Side-chain chemistry at a nanobody interface with a DUF4123 protein

How can a binder cover greasy side chains when charged ones lie right beside them? Burying nonpolar surface is favorable, but taking water away from a charge is costly unless a polar partner replaces it. A mostly helical site on the DUF4123 domain-containing protein from Gilliamella poses this problem.

Target sequence: MTTPKTSLPQFSITENIPESINGELGHRHEDEPVYCYAIVDCAHFDACFYKMFIKNPNITSYPLLADTPYSKSSEAGPLLVKIEPDREENQDIINEILFAQEEKPSVLWFWSKLPFLVLKKYLKELLFAENQDGKKYFLRFYDPRCFIDMLEIFKADNNIDRYLKKIECWAYYLDSQYYYINKDS

Starting nanobody (VHH): QVQLVESGGGLVQAGGSLRLSCAASGFTFGGGPVAWFRRAPGKEREFVAYIVWFSGYTEYTDSVKGRFTISRDHAKNTVSLQMNSLRPEDTAVYYCAKAVGGKLGEYDYWGQGTRVTVSA

In silico complex, binder last:
């Protein structure tokens, strides 16, 4: 059973990611870049929240419901965002994400060596499950309130776990604190 | 005490310009939208524009696109509405509103309004 840590370096409004996580991951993977991402649950917010990502040319983002049967719900769906804290033009949008996660359980952070285009495909596939009878379900795996339980289920599937091992660390904010899950936990 | 105070209204000829300002006192604007609404004589209050406080993302009602610009100033804790190419149908009381914590465009704080009159 994976147990998330609750005591890690403090986030600040001017520092959008834990310095020790970026520094530690960067040092261990100095010759191979590790990228920061967030999945933002737009269902908690006004459509302006979705639009501020999609219409911003300085932000790399993708609505994970796009090109699925649920694409019409994209404004209220999970949005994959590439987080680039070293770019000053991204600071304002990162501050908005940080504010949003304090208001609602709405943000799942993660770090991976995988590029954005690869993650789009794999994360989209995690949204859907099929039972023994062939009945398909939409999985809100990115919901901070149930993420740890969903992760345990995913780790039990060898095909899914292979790609999860490419995620160096997950983080989410819930009940006024951060929880972190490293890949080796 | 939490307040929104609008200023900058007045009388202007058609084709002219005005700049409205909304200052927050007793609090700092937080994330989420800050908006301008207006109420023309005999009409319901209508949306004009909003800006999302941190991200700077904006939206405008169709009738003001290209003429009005909403902006925010973090240091002054203010939101402004630059109104250019004004028309008589822009005559209204303009209200500043702040949404906090809510979704679906709910606005929790409102100013008392500033009057804009555009003469033909």
């Amino acid at each position: 059973m994976t147990t998330p840590k609750t005591s890690l370096p403090q986030f600040s409004i001017t520092e959008n990611i834990p310095e020790s996580i970026n520094g530690e991951l960067g040092h261990r993977h100095e010759d191979e870049p590790v990228y920061c991402y967030a999945i933002v649950d737009c269902a908690h917010f006004d459509a302006c929240f979705y639009k501020m990502f999609i219409k911003n040319p300085n932000i790399t983002s993708y609505p994970l419901l796009a090109d699925t049967p649920y694409s019409k719900s994209s404004e209220a769906g999970p949005l994959l965002v590439k987080i680039e804290p070293d770019r000053e033009e991204n600071q304002d949008i990162i501050n908005e994400i940080l504010f949003a996660q304090e208001e609602k359980p709405s943000v799942l952070w993660f770090w991976s060596k995988l590029p954005f285009l690869v993650l789009k495909k794999y994360l989209k596939e995690l949204l859907f499950a099929e039972n023994q009878d062939g009945k398909k379900y939409f999985l809100r795996f990115y919901d901070p309130r149930c993420f740890i339980d969903m992760l345990e289920i995913f780790k039990a599937d060898n095909n899914i776990d292979r790609y999860l091992k490419k995620i160096e660390c997950w983080a989410y904010y819930l009940d006024s604190q951060y929880y972190y899950i490293n890949k080796d936990s | 005490q939490v307040q929104l105070v609008e200023s900058g209204g007045g009388l202007v000829q058609a084709g002219g310009s005005l700049r409205l300002s909304c200052a927050a006192s007793g609090f700092t604007f937080g994330g989420g939208p800050v908006a301008w609404f207006r109420r023309a004589p005999g009409k319901e209050r209508e949306f004009v524009a909003y800006i999302v406080w941190f991200s700077g993302y904006t939206e405008y009602t169709d009738s003001v696109k290209g003429r009005f610009t909403i902006s925010r100033d973090h240091a002054k804790n203010t939101v402004s509405l630059q109104m250019n190419s004004l028309r008589p149908e822009d005559t209204a009381v303009y209200y500043c509103a702040k949404a906090v914590g809510g979704k679906l465009g709910e606005y929790d704080y409102w100013g008392q309004g500033t009057r804009v009159t555009v003469s033909a």

Every structure and binding effect here is computed, not measured. Numbering runs sequentially along each chain, without an antibody scheme. All substitutions are in the binder, whose variable loops are CDR1, CDR2 and CDR3.

Should I expect tyrosine 50 to leucine, in CDR2, to leave the starting design's binding intact, or change it?

Result: Change it, much for the better, by prediction. Both side chains rest against target Cys48. Nearby, binder Val52 gains target Met52 and binder Tyr57 gains Cys48, while binder Ser55 loses Met52 and framework Arg72 loses its salt bridge to target Asp92. The smaller leucine may let the loop settle differently. This mutant becomes the running best.

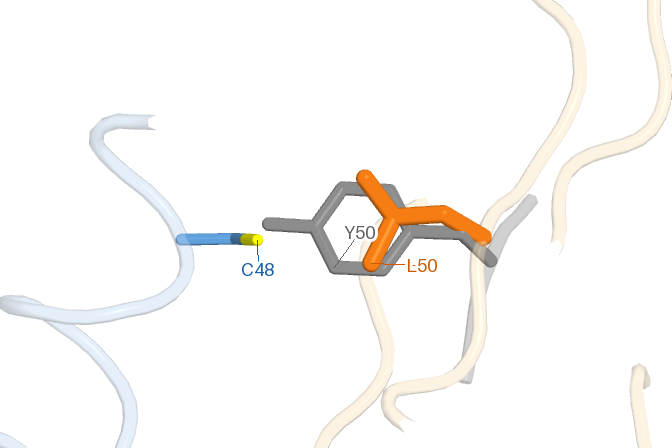
Tyrosine 50 to leucine beside target Cys48, with the old side chain gray, the new one orange and the target blue. Each close-up shows one of several predicted models, with close polar atoms joined by dashes; the description keeps to bonds found in a majority of the models.

Does phenylalanine 54 to serine, in CDR2, push predicted affinity up or down?

Result: Far down. The phenylalanine lies against target Asn95 and Glu96, with a backbone hydrogen bond to the latter. The mutant cannot be placed reliably, suggesting that the ring's packing is needed.

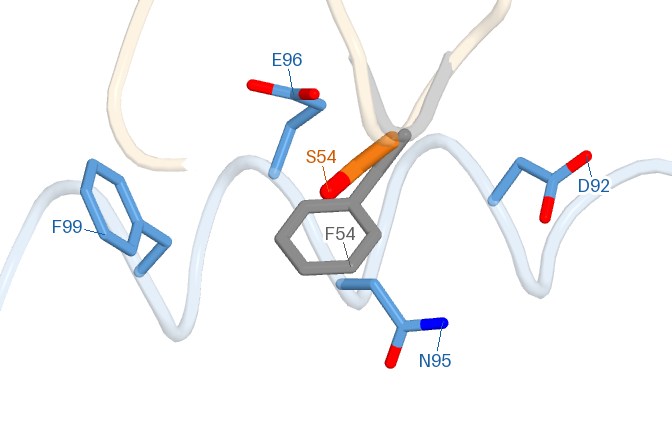
Phenylalanine 54 to serine, near target Asn95, Glu96 and Phe99.

What does leucine 104 to isoleucine, in CDR3, do to binding?

Result: It impairs predicted binding. The backbone hydrogen bond to target Asp46 survives, and isoleucine adds packing against that aspartate. The contacts do not clearly explain the loss, though a greasy branch may suit the charged neighbor poorly.

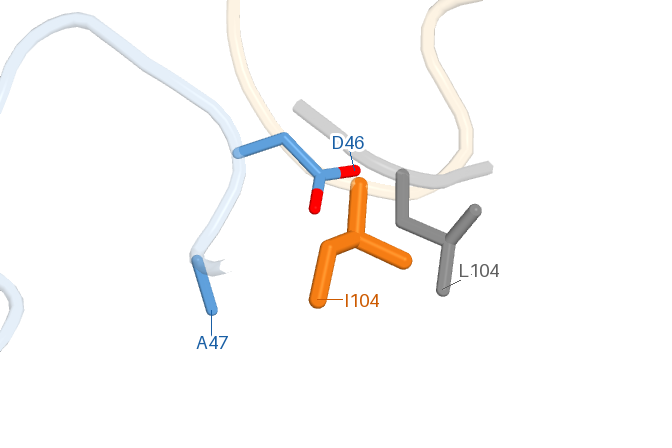
Leucine 104 to isoleucine, with target Asp46 and Ala47.

Should I expect binding to change with leucine 50 to tyrosine plus two CDR3 substitutions, glycine 102 to phenylalanine and glycine 105 to asparagine?

Result: Yes, the prediction improves greatly. Binder Gly102 only grazes target Asp46, whereas Phe102 nestles among target Phe45, Cys48, Phe49, Met52, Glu96, Phe99 and Ala100. Binder Asn105 just brushes Asp46, and binder Leu104 gains Cys48. Binder Tyr50 still meets Cys48, and the contact shifts seen with Leu50 reverse.

Filling a largely nonpolar pocket plausibly helps, but this mutant cannot apportion the credit. All three substitutions enter the running best.

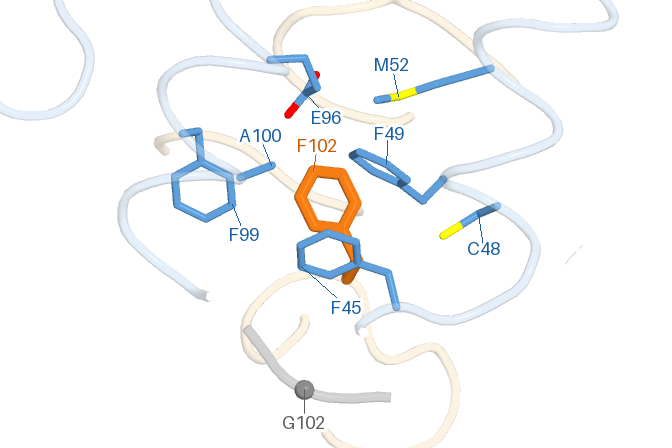
Glycine 102 to phenylalanine, among target Phe45, Phe49, Met52 and Phe99.

On this background, which way does phenylalanine 54 to serine move affinity?

Result: Sharply down, as computed. The running best still lays this ring against target Asn95 and Glu96, and with serine no dependable complex emerges. The added CDR3 contacts apparently cannot compensate.

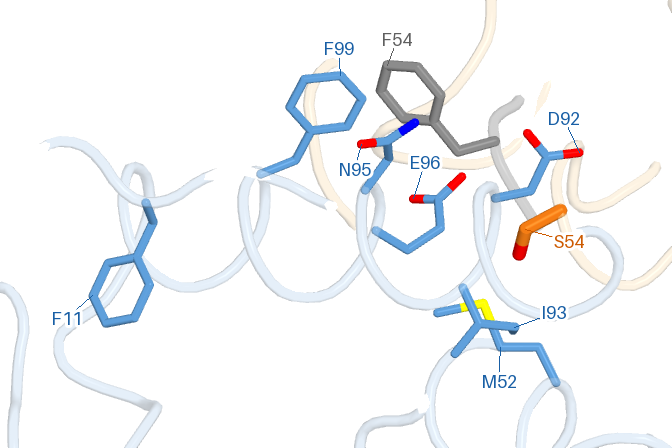
Phenylalanine 54 to serine, with target Asp92, Ile93, Asn95 and Glu96.

How is binding affected by valine 34 to methionine in CDR1, valine 52 to serine in CDR2 and leucine 104 to proline?

Result: Modelled binding is severely impaired. Binder Val34 has no lasting target contact, Val52 touches target Glu96, and Leu104 engages target Asp46 and Cys48. The mutant's placement is uncertain. Serine offers less nonpolar surface and proline constrains the backbone, but no single substitution can be blamed.

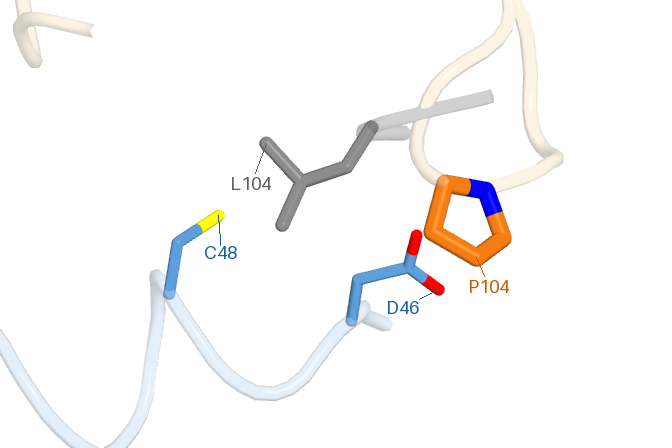
Leucine 104 to proline, near target Asp46 and Cys48.

Should I expect tyrosine 57 to arginine, in CDR2, to preserve binding or alter it?

Result: Alter it, much for the worse, in the prediction. The tyrosine lies across target Lys51, Met52 and Lys55, and the mutant finds no convincing fit. Arginine probably suffers both from losing the ring and from bringing positive charge toward the lysines.

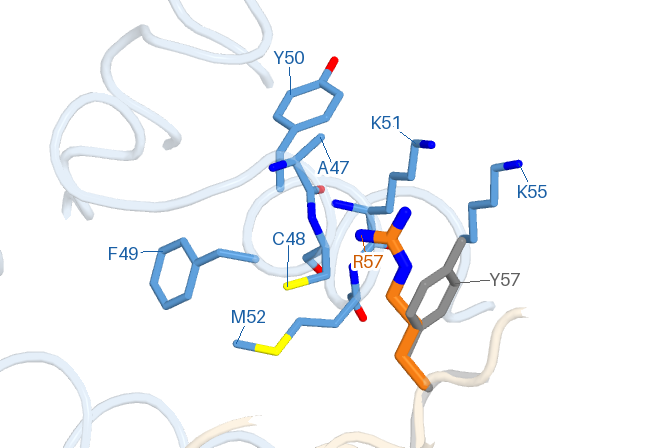
Tyrosine 57 to arginine, near target Lys51, Met52 and Lys55.

Would serine 55 to tryptophan, in CDR2, raise or lower computed affinity?

Result: Lower it greatly. Serine touches target Met52 and Glu96. Tryptophan keeps Met52 and the backbone hydrogen bond to Glu96, but trades packing on Glu96 for target Lys51 and Ile93. Although contacts form elsewhere, binder Tyr57 loses Met52 and binder Arg72 loses its salt bridge. The bulky ring may displace its neighbors.

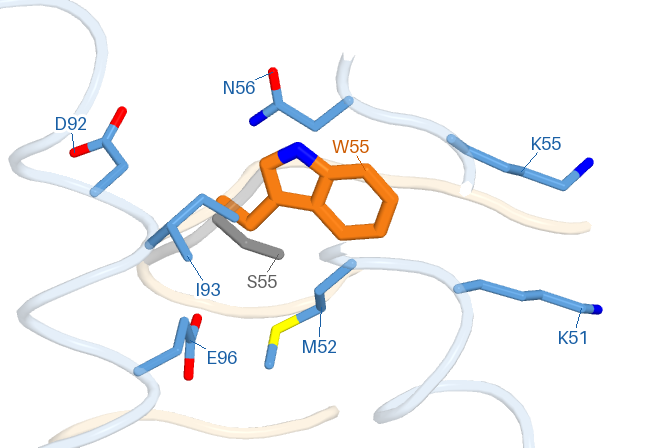
Serine 55 to tryptophan, with target Lys51, Met52, Ile93 and Glu96.

What does phenylalanine 102 to tyrosine do to binding?

Result: It enhances predicted binding. The ring keeps all its pocket contacts, and the residue adds hydrogen bonds to the side chain and backbone of target Glu96, plus a backbone-to-backbone bond with target Asp46. The hydroxyl likely satisfies polar groups in an otherwise greasy pocket. Tyr102 joins the running best.

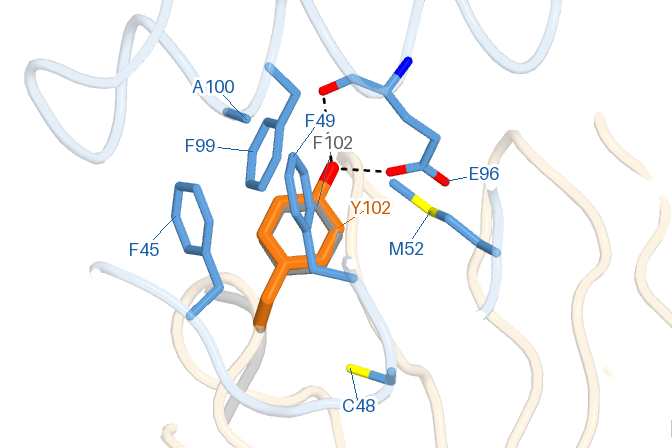
Phenylalanine 102 to tyrosine, among target Phe45, Phe49, Glu96 and Phe99.

Should I expect tyrosine 102 to serine to leave binding intact, or change it?

Result: Change it, with a large predicted loss. Serine still touches target Phe45 and Phe49 and forms hydrogen bonds to target Glu103, but gives up the rest of the pocket. Binder Glu59 also loses its salt bridge to target Lys51. The new bonds seem a poor exchange for a buried ring.

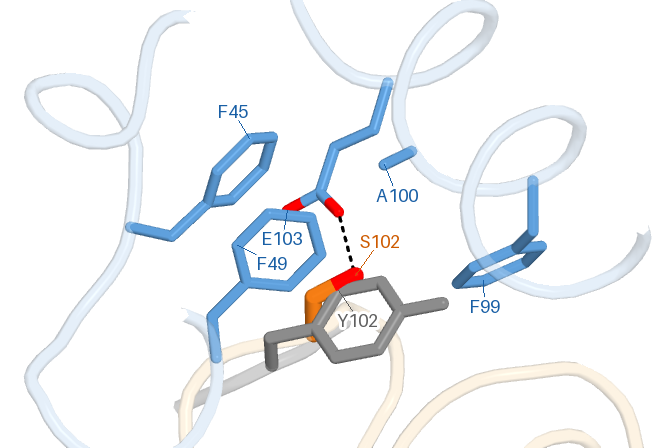
Tyrosine 102 to serine, with target Phe45, Phe49 and Glu103.

Does serine 55 to tyrosine push affinity up or down?

Result: Down, as modelled. Tyrosine retains serine's contacts, reaches target Ile93 and forms a hydrogen bond to target Asn56. However, binder Tyr102 loses target Cys48 and Met52. As with tryptophan, local gains appear to cost packing elsewhere.

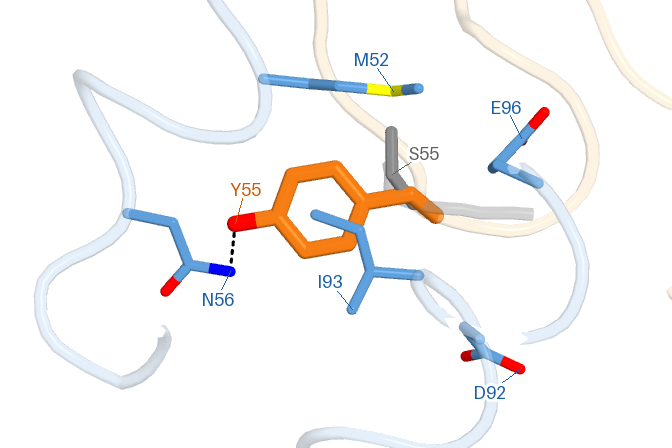
Serine 55 to tyrosine, with target Met52, Asn56, Ile93 and Glu96.

What happens to binding with glutamate 59 to aspartate in CDR2, plus lysine 103 to arginine and leucine 104 to tryptophan in CDR3?

Result: It is predicted to weaken greatly. In the running best, Glu59 pairs with target Lys51, Lys103 skims target Asp46, and Leu104 meets Asp46 and target Cys48. The mutant has no trustworthy bound arrangement. A shorter acid might miss the lysine, or tryptophan might crowd the surface, but these effects cannot be separated.

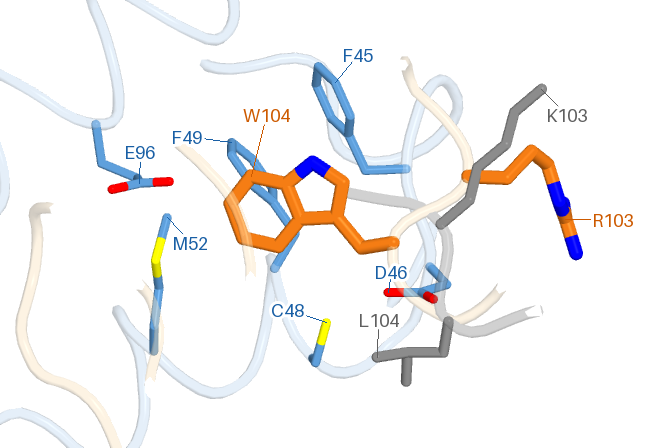
Leucine 104 to tryptophan and lysine 103 to arginine, near target Phe45, Asp46 and Cys48.

Should I expect tyrosine 102 to glycine to preserve binding or alter it?

Result: Alter it, with a far worse prediction. Glycine has no side chain to put among target Phe45, Phe49 and Phe99, and no reliable complex forms in the calculation. Together with the serine mutant, this argues that the pocket needs filling.

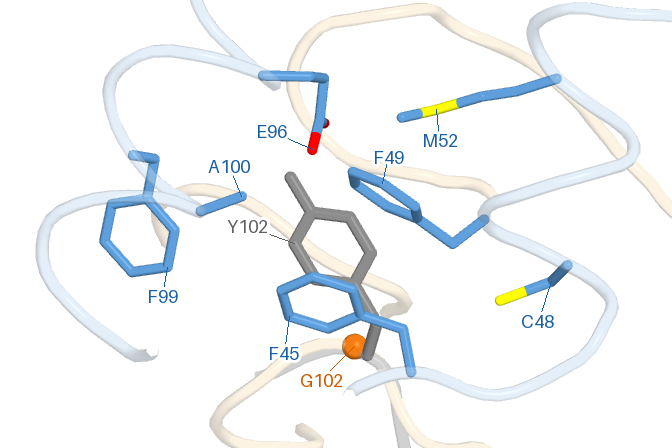
Tyrosine 102 to glycine, among target Phe45, Phe49, Met52 and Phe99.

Which way does leucine 104 to histidine move predicted affinity?

Result: Steeply down. Histidine keeps the backbone bond to target Asp46 and adds packing and another hydrogen bond there, but loses target Cys48. Both histidine and isoleucine press against Asp46, so crowding that aspartate may be costly.

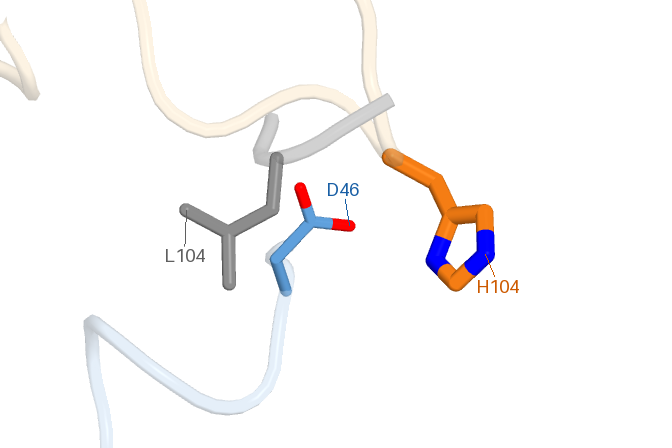
Leucine 104 to histidine, beside target Asp46.

What does phenylalanine 54 to lysine do to binding?

Result: It strongly impairs computed binding. A positive charge might seem suited to target Asp92 and Glu96, yet the mutant cannot be positioned with confidence. As with serine, the likely loss is the flat ring against target Asn95 and Glu96.

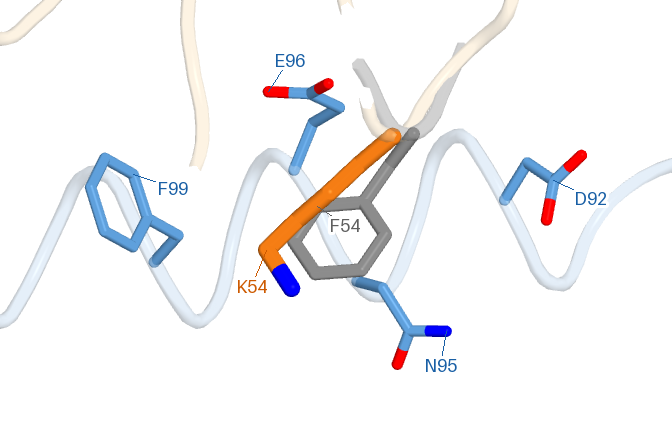
Phenylalanine 54 to lysine, near target Asp92, Asn95 and Glu96.

Should I expect binding to change with glycine 31 to proline and glycine 32 to tyrosine, both in CDR1, plus tyrosine 50 to isoleucine?

Result: Yes, the prediction worsens greatly. Binder Gly31 lightly touches target Glu96 and Phe99, Gly32 makes a backbone hydrogen bond to Glu96, and Tyr50 meets target Cys48. The mutant lacks a credible placement. Replacing flexible glycines may distort the loop, though isoleucine could also contribute.

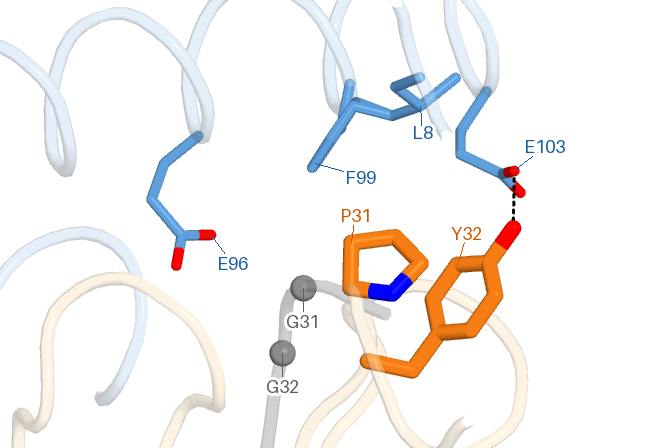
Glycine 31 to proline and glycine 32 to tyrosine, near target Glu96, Phe99 and Glu103.

The best design overall differs from the start by glycine 102 to tyrosine and glycine 105 to asparagine. It is predicted to bind far better, with a confidently modelled interface.

Final sequence: QVQLVESGGGLVQAGGSLRLSCAASGFTFGGGPVAWFRRAPGKEREFVAYIVWFSGYTEYTDSVKGRFTISRDHAKNTVSLQMNSLRPEDTAVYYCAKAVGYKLNEYDYWGQGTRVTVSA

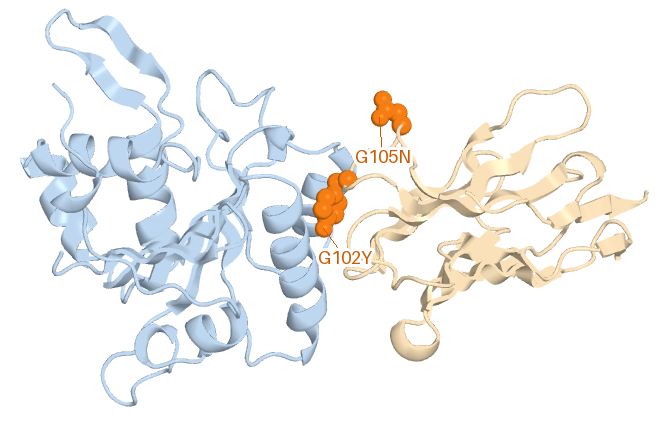
The final complex, with the target pale blue, the binder pale orange and side chains that differ from the start as orange spheres.

The predictions favor an aromatic ring at binder position 102, preferably tyrosine, which fills the nonpolar pocket and bonds to target Glu96. They also favor the rings of binder Phe54 and Tyr57, a small serine at 55 and leucine at 104. Binder Gly32, Glu59 and Arg72 supply polar contacts, though their individual worth, like that of Asn105, is untested. Leucine outranks tyrosine at 50 in the starting background but is untried alongside a ring at 102.

The predictions disfavor small residues at 102, serine or lysine at 54, arginine at 57, bulky rings at 55, and isoleucine or histidine at 104. At this site, extra hydrogen bonds appear to help when the existing packing survives.